# Nanobody design against a bacterial heavy metal transporter

Target, a bacterial heavy metal transporter: MEKKTYSVPAISCGHCVRAIVNELEDLPGVGQITGDADGKTVTVSFEAPATPDLIQSKLAEIGYPAAALS

Starting nanobody, numbered sequentially along its chain: QVQLQESGGGLVQAGGSLRLSCAASGRTDSINAMGWFRKAPGKEREFVAAISLRTGIEYYADSVKGRFAFSRDNAKNTVYLQMNSLKPEDTAVYYCVAWVLKDRSDYSHEIENYWGQGTQVTVSS

The predicted pose of the binder on its target:
């Protein structure tokens, strides 16, 4: 299982985080998803078929483009 | 708690077809996705295919694209994997997997996976 934190500058409040976490839970292979509204980040643990590209693509699709931090 | 029962494995000649089934029981309302992994002797377990149950989006490993296809019976919480144009390289134990929402809060979701016992697929040349 891999773990990455993404910077999501478009996060402005808890509603943004809730939308992101709800959307990512549909991707097969995602384990834990945690958002931080103040830090404007989302941390995701994942394995195949989920990949960093799929996660970033899904986030961009819902209006929350993201960049990997680590 | 989710239980998974695979069926449909067997012995088939190269070029042949098999259809695998995976029926879910227990707390099936919280299943977000279902799929298949396979394990061949001497190899690590590899992803084969998955489907998101809410969206219907299907995911396939490159090695099976165009040969394997999902279908499902929503009323029975059952997914099927149609495996066509089988090759000896497809020989493995195939495991059904379910991704199940365990915990949901406003800022954090936890998904766990559950595994079936596996069904043997053997493709002879």
């Amino acid at each position: 299982m891999e773990k990455k934190t993404y910077s999501v500058p478009a996060i402005s409040c808890g509603h943004c985080v809730r939308a992101i976490v709800n959307e990512l839970e549909d991707l097969p292979g995602v384990g834990q998803i945690t958002g931080d509204a103040d830090g404007k980040t989302v941390t995701v643990s994942f394995e195949a078929p989920a990949t960093p590209d799929l996660i970033q693509s899904k986030l961009a699709e819902i209006g929350y483009p993201a960049a990997a931090l680590s | 708690q989710v239980q998974l029962q695979e069926s449909g494995g067997g012995l088939v000649q190269a070029g042949g077809s098999l259809r695998l089934s995976c029926a879910a029981s227990g707390r099936t309302d919280s299943i977000n996705a279902m799929g298949w992994f396979r394990k061949a002797p001497g190899k690590e377990r590899e992803f084969v295919a998955a489907i998101s149950l809410r969206t219907g989006i299907e995911y396939y490993a490159d090695s099976v694209k165009g040969r394997f296809a999902f279908s499902r019976d929503n009323a029975k919480n059952t997914v099927y994997l149609q495996m066509n144009s089988l090759k000896p390289e497809d020989t493995a134990v195939y495991y059904c997997v379910a991704w199940v929402l365990k915990d949901r809060s406003d800022y954090s979701h936890e998904i766990e996976n559950y595994w079936g016992q596996g069904t043997q697929v053997t493709v002879s040349s």

All structures and binding effects described here were predicted by computation, and none was measured.

## The CDR3 loop and the CDR2 patch

The first design carried Y107M in CDR3, where the binder's Tyr107 lay against target Gly14 and Val17 and formed a backbone hydrogen bond with Gly35. The substitution left predicted affinity steady. Methionine kept all these contacts, suggesting that the aromatic ring was dispensable. The starting nanobody remained the best design so far.

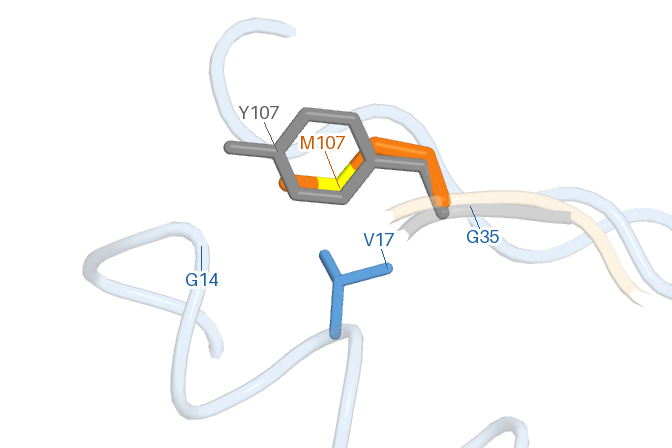
Y107M, with the old side chain in gray, the new one in orange, and target Gly14, Val17 and Gly35 in blue. Throughout, dashed lines are the polar contacts of just the one model drawn; the text follows the consensus of the predictions, so the two can differ.

The next design combined Y59L and D106Y. The binder's Tyr59, in CDR2, covered target Pro28, Pro49 and Leu54, while its Asp106, in CDR3, formed a salt bridge with target Arg18. With both in place, the modelled target was engaged less well than by the best design so far. Leu59 fell short of Leu54, Tyr106 touched target Gly14 and Arg18 without a salt bridge, and the binder's Ser52 lost its hydrogen bond to target Asp26. Either substitution could have been responsible.

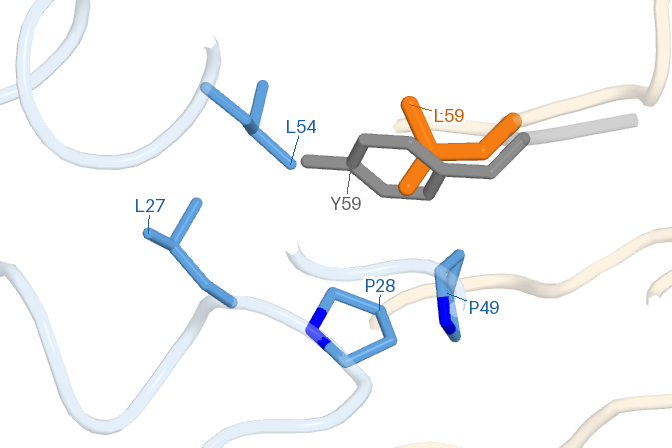
Y59L beside target Leu27, Pro28, Pro49 and Leu54.

Y59I replaced the same tyrosine, alongside H109D in CDR3. The binder's His109 had touched target Val21 and Asn22 and hydrogen-bonded to Glu25 and the Ile33 backbone. Predicted binding was about the same as for the best design so far, and the pair was not kept. Ile59 lost Leu54. Asp109 sat near the like charge of Glu25 but formed a salt bridge with target Arg18, and the binder's Arg104 gained a hydrogen bond to Asn22. Gains and losses may have cancelled.

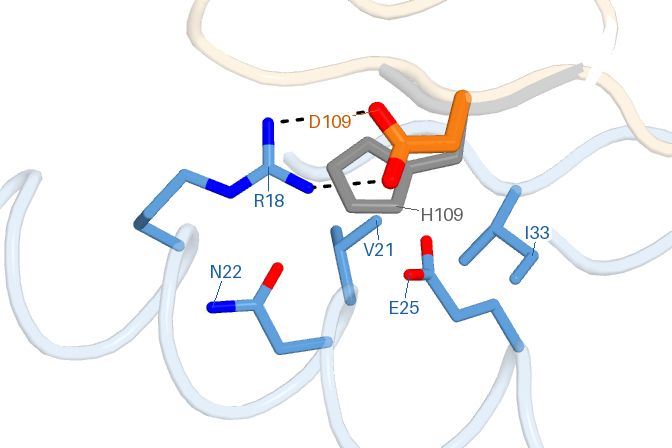
H109D among target Arg18, Val21, Asn22, Glu25 and Ile33.

S52G removed the CDR2 hydroxyl that bonded to the backbone of target Asp26, and Y59W enlarged the ring over target Pro28, Pro49 and Leu54. When these went into the binder, computed affinity fell. Gly52 made no lasting contact, Trp59 reached only Pro28, and the binder's Ala33 came away from that proline. The larger ring may have fitted poorly, though its effect could not be separated from the loss of the serine.

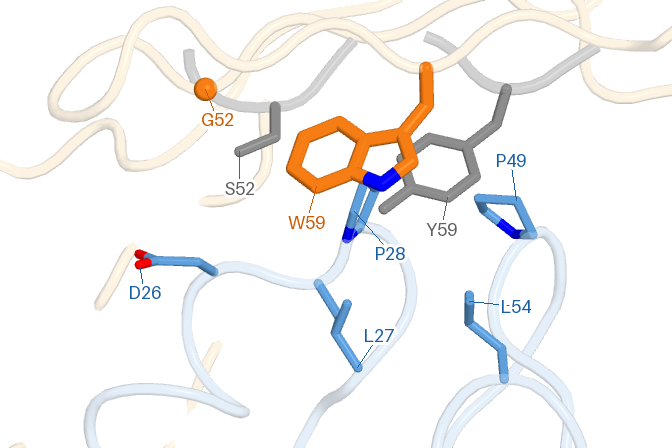
Y59W and S52G with target Asp26, Leu27, Pro28, Pro49 and Leu54.

S108P changed a CDR3 serine that hydrogen-bonded to Gln32, Thr34 and the backbone of Ile33 on a target strand. This modification lowered predicted affinity. Proline rested against Gln32 and Thr34 without those bonds, and the binder's neighbouring Tyr107 lost its contacts with target Gly14 and Val17 and its backbone pairing with Gly35. Proline lacks a hydroxyl and restricts the backbone, so it probably disturbed the loop's fit along the strand.

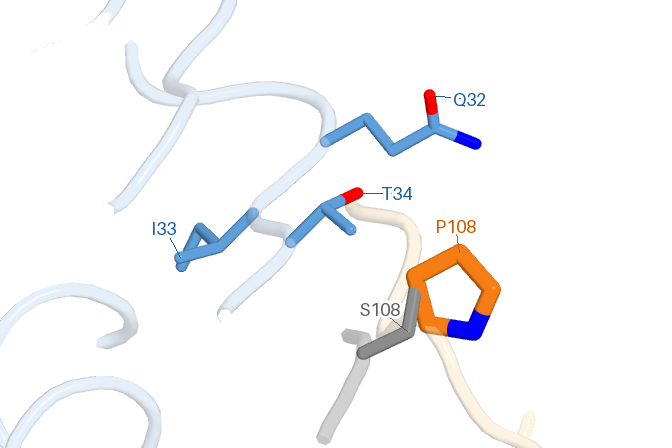
S108P against target Gln32, Ile33 and Thr34.

D106M removed the binder's acidic partner for target Arg18. With it in place, the target was predicted to be engaged as well as by the best design so far. Methionine only grazed Arg18, while the binder's Ser108 settled against target Thr34. The salt bridge apparently contributed little, as is common for charge pairs exposed to water. The substitution was not carried forward.

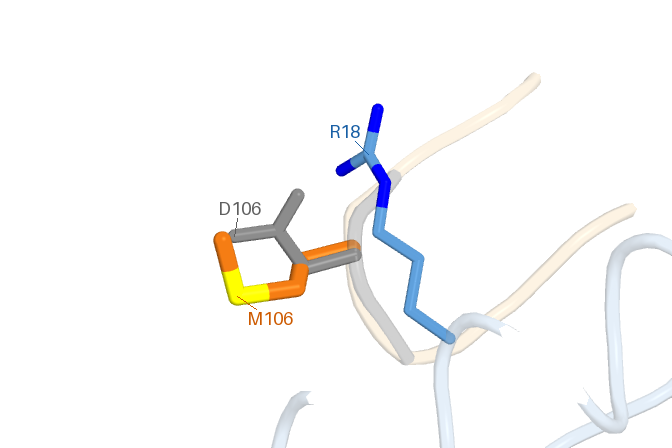
D106M next to target Arg18.

A33L enlarged a CDR1 alanine that touched target Pro28, and Y59L again replaced the tyrosine on that proline. With this pair, modelled binding was weaker than for the best design so far. Leu33 added contact with target Asp26, but the binder's Ser52 and Arg54 each lost an interaction with that residue. Leu59 missed target Leu54, and the binder's Trp99 left target Pro49. Extra bulk at position 33 may have displaced its neighbours, although Y59L could also explain the result.

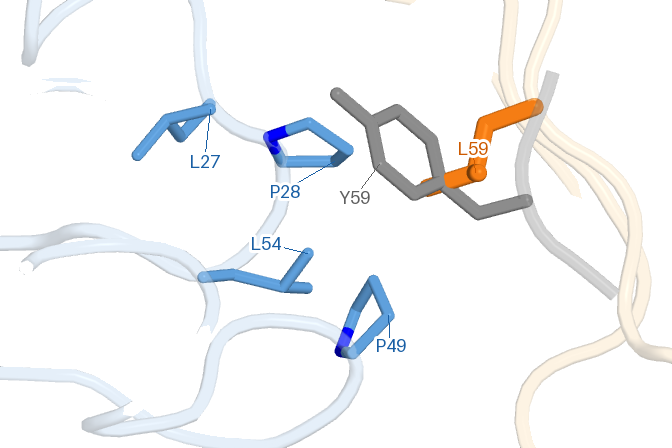
Y59L near target Leu27, Pro28, Pro49 and Leu54.

Y107D put a short acid in place of the binder's ring against target Gly14 and Val17. When it was introduced, predicted affinity held. Asp107 gave up both contacts but retained the backbone hydrogen bond with target Gly35, which suggested that the main chain mattered more here than the side chain. The starting nanobody was still the best design so far.

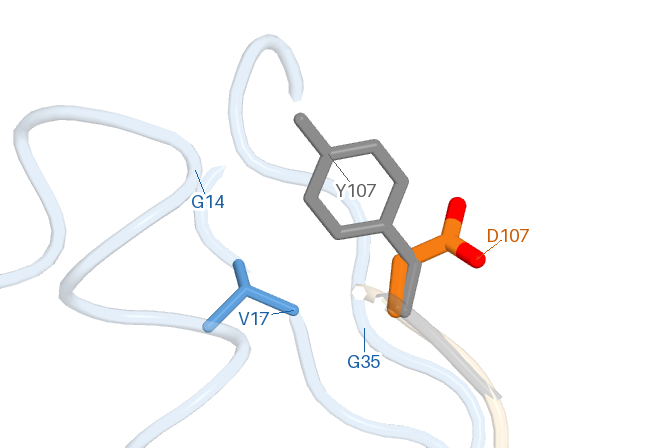
Y107D with target Gly14, Val17 and Gly35.

## Around the target's Glu25, Asp26 and Pro28

L53R and T55S came together in CDR2, where the binder's Leu53 had no stable target contact and Thr55 only brushed target Asp26. Through these substitutions, predicted affinity rose, and both were carried forward. Ser55 hydrogen-bonded to Asp26 through its backbone and its side chain, and the binder's Arg54 gained a bond to the backbone of target Asn22. Arg53 made no steady contact. The smaller serine may have let the loop settle around the carboxylate, but added positive charge near an acidic surface could also have helped.

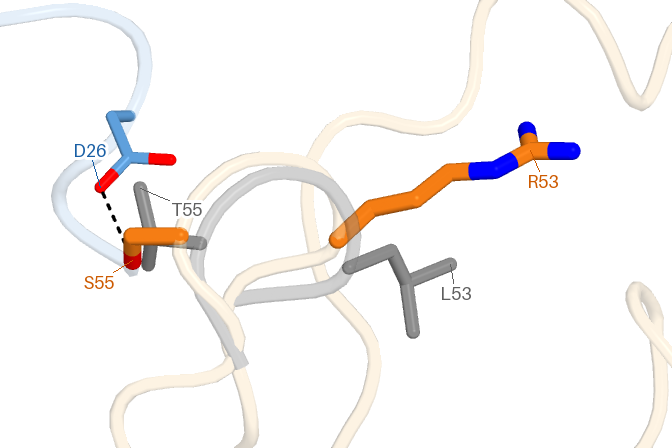
T55S and L53R with target Asp26.

S108Y and I111Y brought tyrosines into CDR3. The binder's Ser108 had bonded to the target strand from Gln32 to Thr34, and its Ile111 had nestled against target Glu25, Val30 and Gly31. With both in place, the modelled target was engaged less well than by the best design so far. Tyr108 kept a hydrogen bond only to Gln32. Tyr111 gained one to Glu25 and kept its backbone pairing with Gly31, but lost the close fit against Val30 and Gly31. One or both rings were probably too bulky.

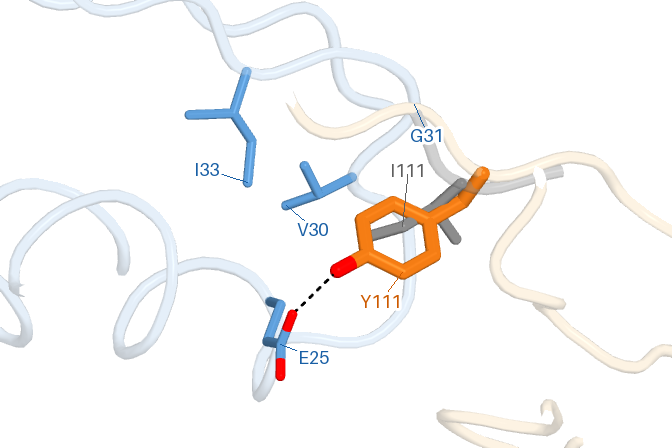
I111Y beside target Glu25, Val30, Gly31 and Ile33.

N32R in CDR1 and S52K in CDR2 replaced small residues that hydrogen-bonded to the target backbone, at Glu25 and Asp26 respectively. Predicted binding was weaker than for the best design so far. Arg32 formed salt bridges with both acids, but Lys52 lost the backbone bond and approached the like charge of target Lys58. The binder's Arg54 also lost its links to target Asn22 and Glu23. The new charge pairs apparently did not repay the disruption.

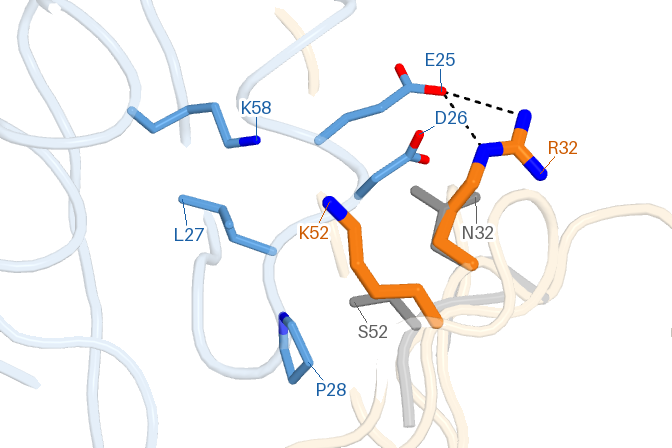
S52K and N32R among target Glu25, Asp26, Leu27, Pro28 and Lys58.

A33Y and Y59E changed the binder's Ala33, which touched target Pro28, and its Tyr59, which by then covered target Leu27, Pro28, Pro49 and Leu54. When they went into the binder, predicted affinity fell sharply. The complex could not be modelled reliably, so no new contacts could be assigned. Crowding at position 33 and a charge on a nonpolar patch were both plausible causes.

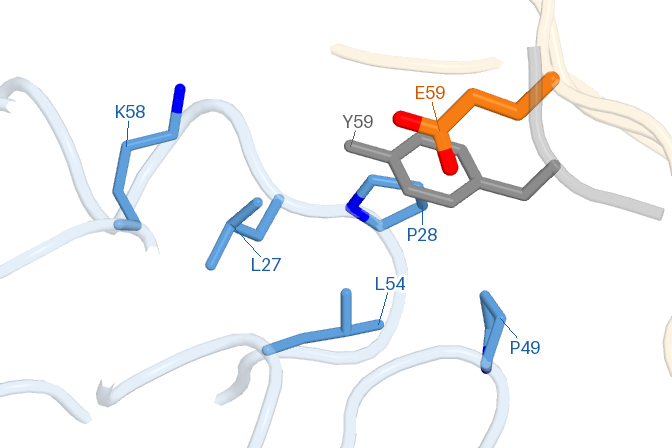
Y59E with target Leu27, Pro28, Pro49, Leu54 and Lys58.

## CDR3 against the target helix

S105H and H109R were paired in CDR3. The binder's Ser105 had no steady contact, while its His109 touched target Val21 and Asn22 and hydrogen-bonded to Glu25. This modification raised computed affinity, and both substitutions were kept. Arg109 formed a salt bridge with Glu25, hydrogen-bonded to Asn22 and lay along Val21 and target Ile33, preserving the backbone pairing with the latter. The binder's Ser108 lost its bond to target Thr34. His105 made no lasting contact, so arginine was the likelier contributor, though it was not tested alone.

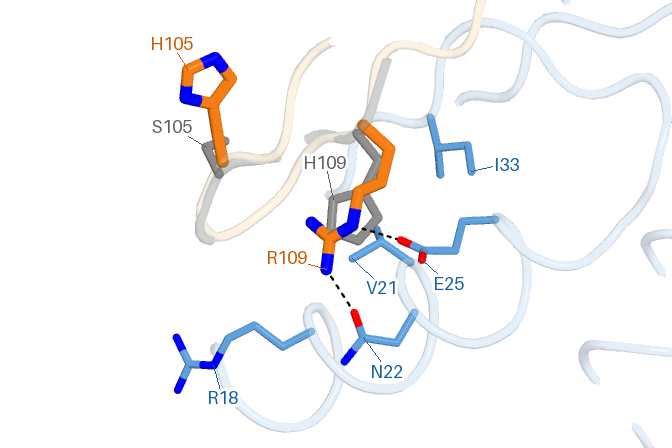
H109R and S105H with target Arg18, Val21, Asn22, Glu25 and Ile33.

R109Y then exchanged that arginine, with its links to target Asn22 and Glu25, for an aromatic residue. With it in place, the target was predicted to be engaged far less well than by the best design so far. Tyr109 still touched target Val21 and Glu25 and paired with the Ile33 backbone, but the salt bridge and the Asn22 bond were gone, and the binder's Ile111 left Glu25. This position appeared to reward arginine's reach and polar bonds more than bulk alone.

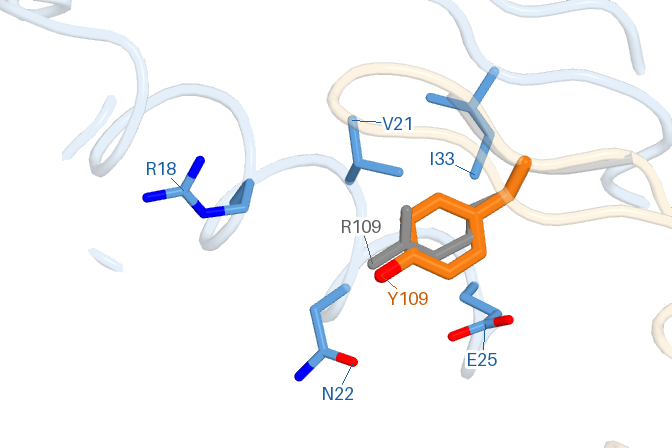
R109Y among target Arg18, Val21, Asn22, Glu25 and Ile33.

## The target's Pro28 loop and the adjoining strand

W99H shrank a CDR3 ring that spanned target Pro28, Gly29 and Pro49. With it in place, expected binding was about the same as for the best design so far, and tryptophan was retained. His99 touched only Pro28 and the binder's Ile111 lost target Val30, while framework Phe47 gained target Ala48. The contacts did not readily explain why these losses were tolerated.

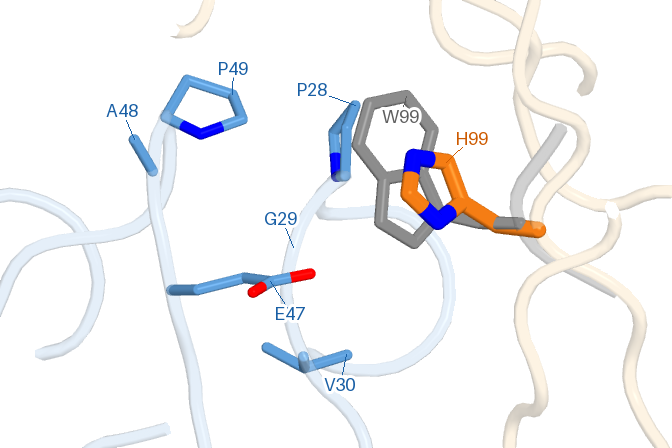
W99H near target Pro28, Gly29, Val30, Glu47, Ala48 and Pro49.

A50Y and R54H altered CDR2. The binder's Ala50 touched target Pro28, and its Arg54 formed a salt bridge with target Asp26 and a hydrogen bond to the Asn22 backbone. When both were introduced, predicted affinity fell. Tyr50 spread over target Asp26, Leu27 and Pro28, but His54 scarcely reached Asp26. The binder's Ala33 and Tyr59 lost Pro28 and Leu27 respectively. Loss of the arginine's bonds, crowding by tyrosine, or both may have been the cause.

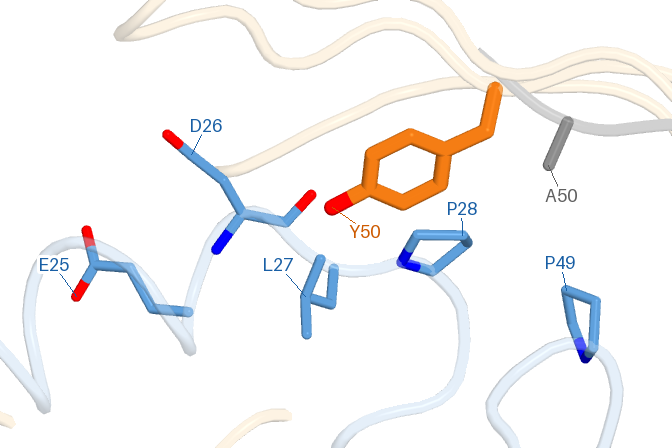
A50Y beside target Glu25, Asp26, Leu27, Pro28 and Pro49.

E110R reversed the charge of a CDR3 residue that only skimmed target Gly31 and Gln32. Through this substitution, predicted affinity rose, and it was kept. Arg110 touched the same residues just as lightly, so direct contacts did not explain the gain. A longer-range attraction to the target, which has a net negative charge, was one possibility.

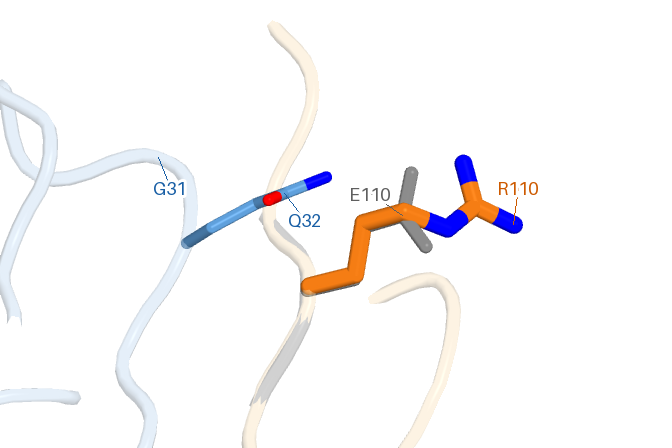
E110R next to target Gly31 and Gln32.

## The interface as a whole

The best design overall carried L53R, T55S, S105H, H109R and E110R. It was predicted to bind far better than the starting nanobody, and its interface was modelled with confidence.

Final sequence: QVQLQESGGGLVQAGGSLRLSCAASGRTDSINAMGWFRKAPGKEREFVAAISRRSGIEYYADSVKGRFAFSRDNAKNTVYLQMNSLKPEDTAVYYCVAWVLKDRHDYSRRIENYWGQGTQVTVSS

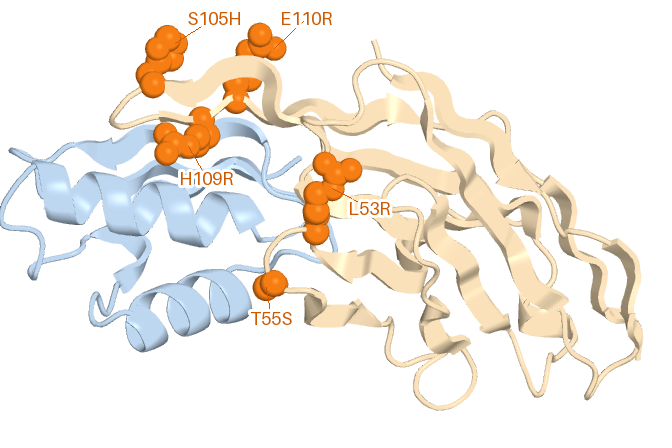
The final complex, with the target in pale blue, the binder in pale orange and the side chains that differ from the start as orange spheres.

In CDR3, the predictions favored backbone pairing of binder positions 107, 109 and 111 with the target strand. The preferred side chains were arginine at 109, facing target Glu25 and Asn22, and arginine at 110, along with the original small, polar Ser108 and nonpolar Ile111. Binder positions 99, 106 and 107 tolerated the single substitutions tried.

Around target Asp26, the predictions favored a hydrogen-bond network from the binder's Ser52, Arg54 and Ser55. Target Pro28 was best accommodated by the binder's small Ala33 and Ala50, with Tyr59 extending to target Leu54, although this evidence came from paired substitutions.

They disfavored proline at binder position 108 and tyrosine at 109, as well as the designs with bulkier residues at 33, 50 or 111. Positive charge was favored only selectively: each improved design gained some, but the one with Arg32 and Lys52, which displaced existing hydrogen bonds, was predicted to bind more weakly.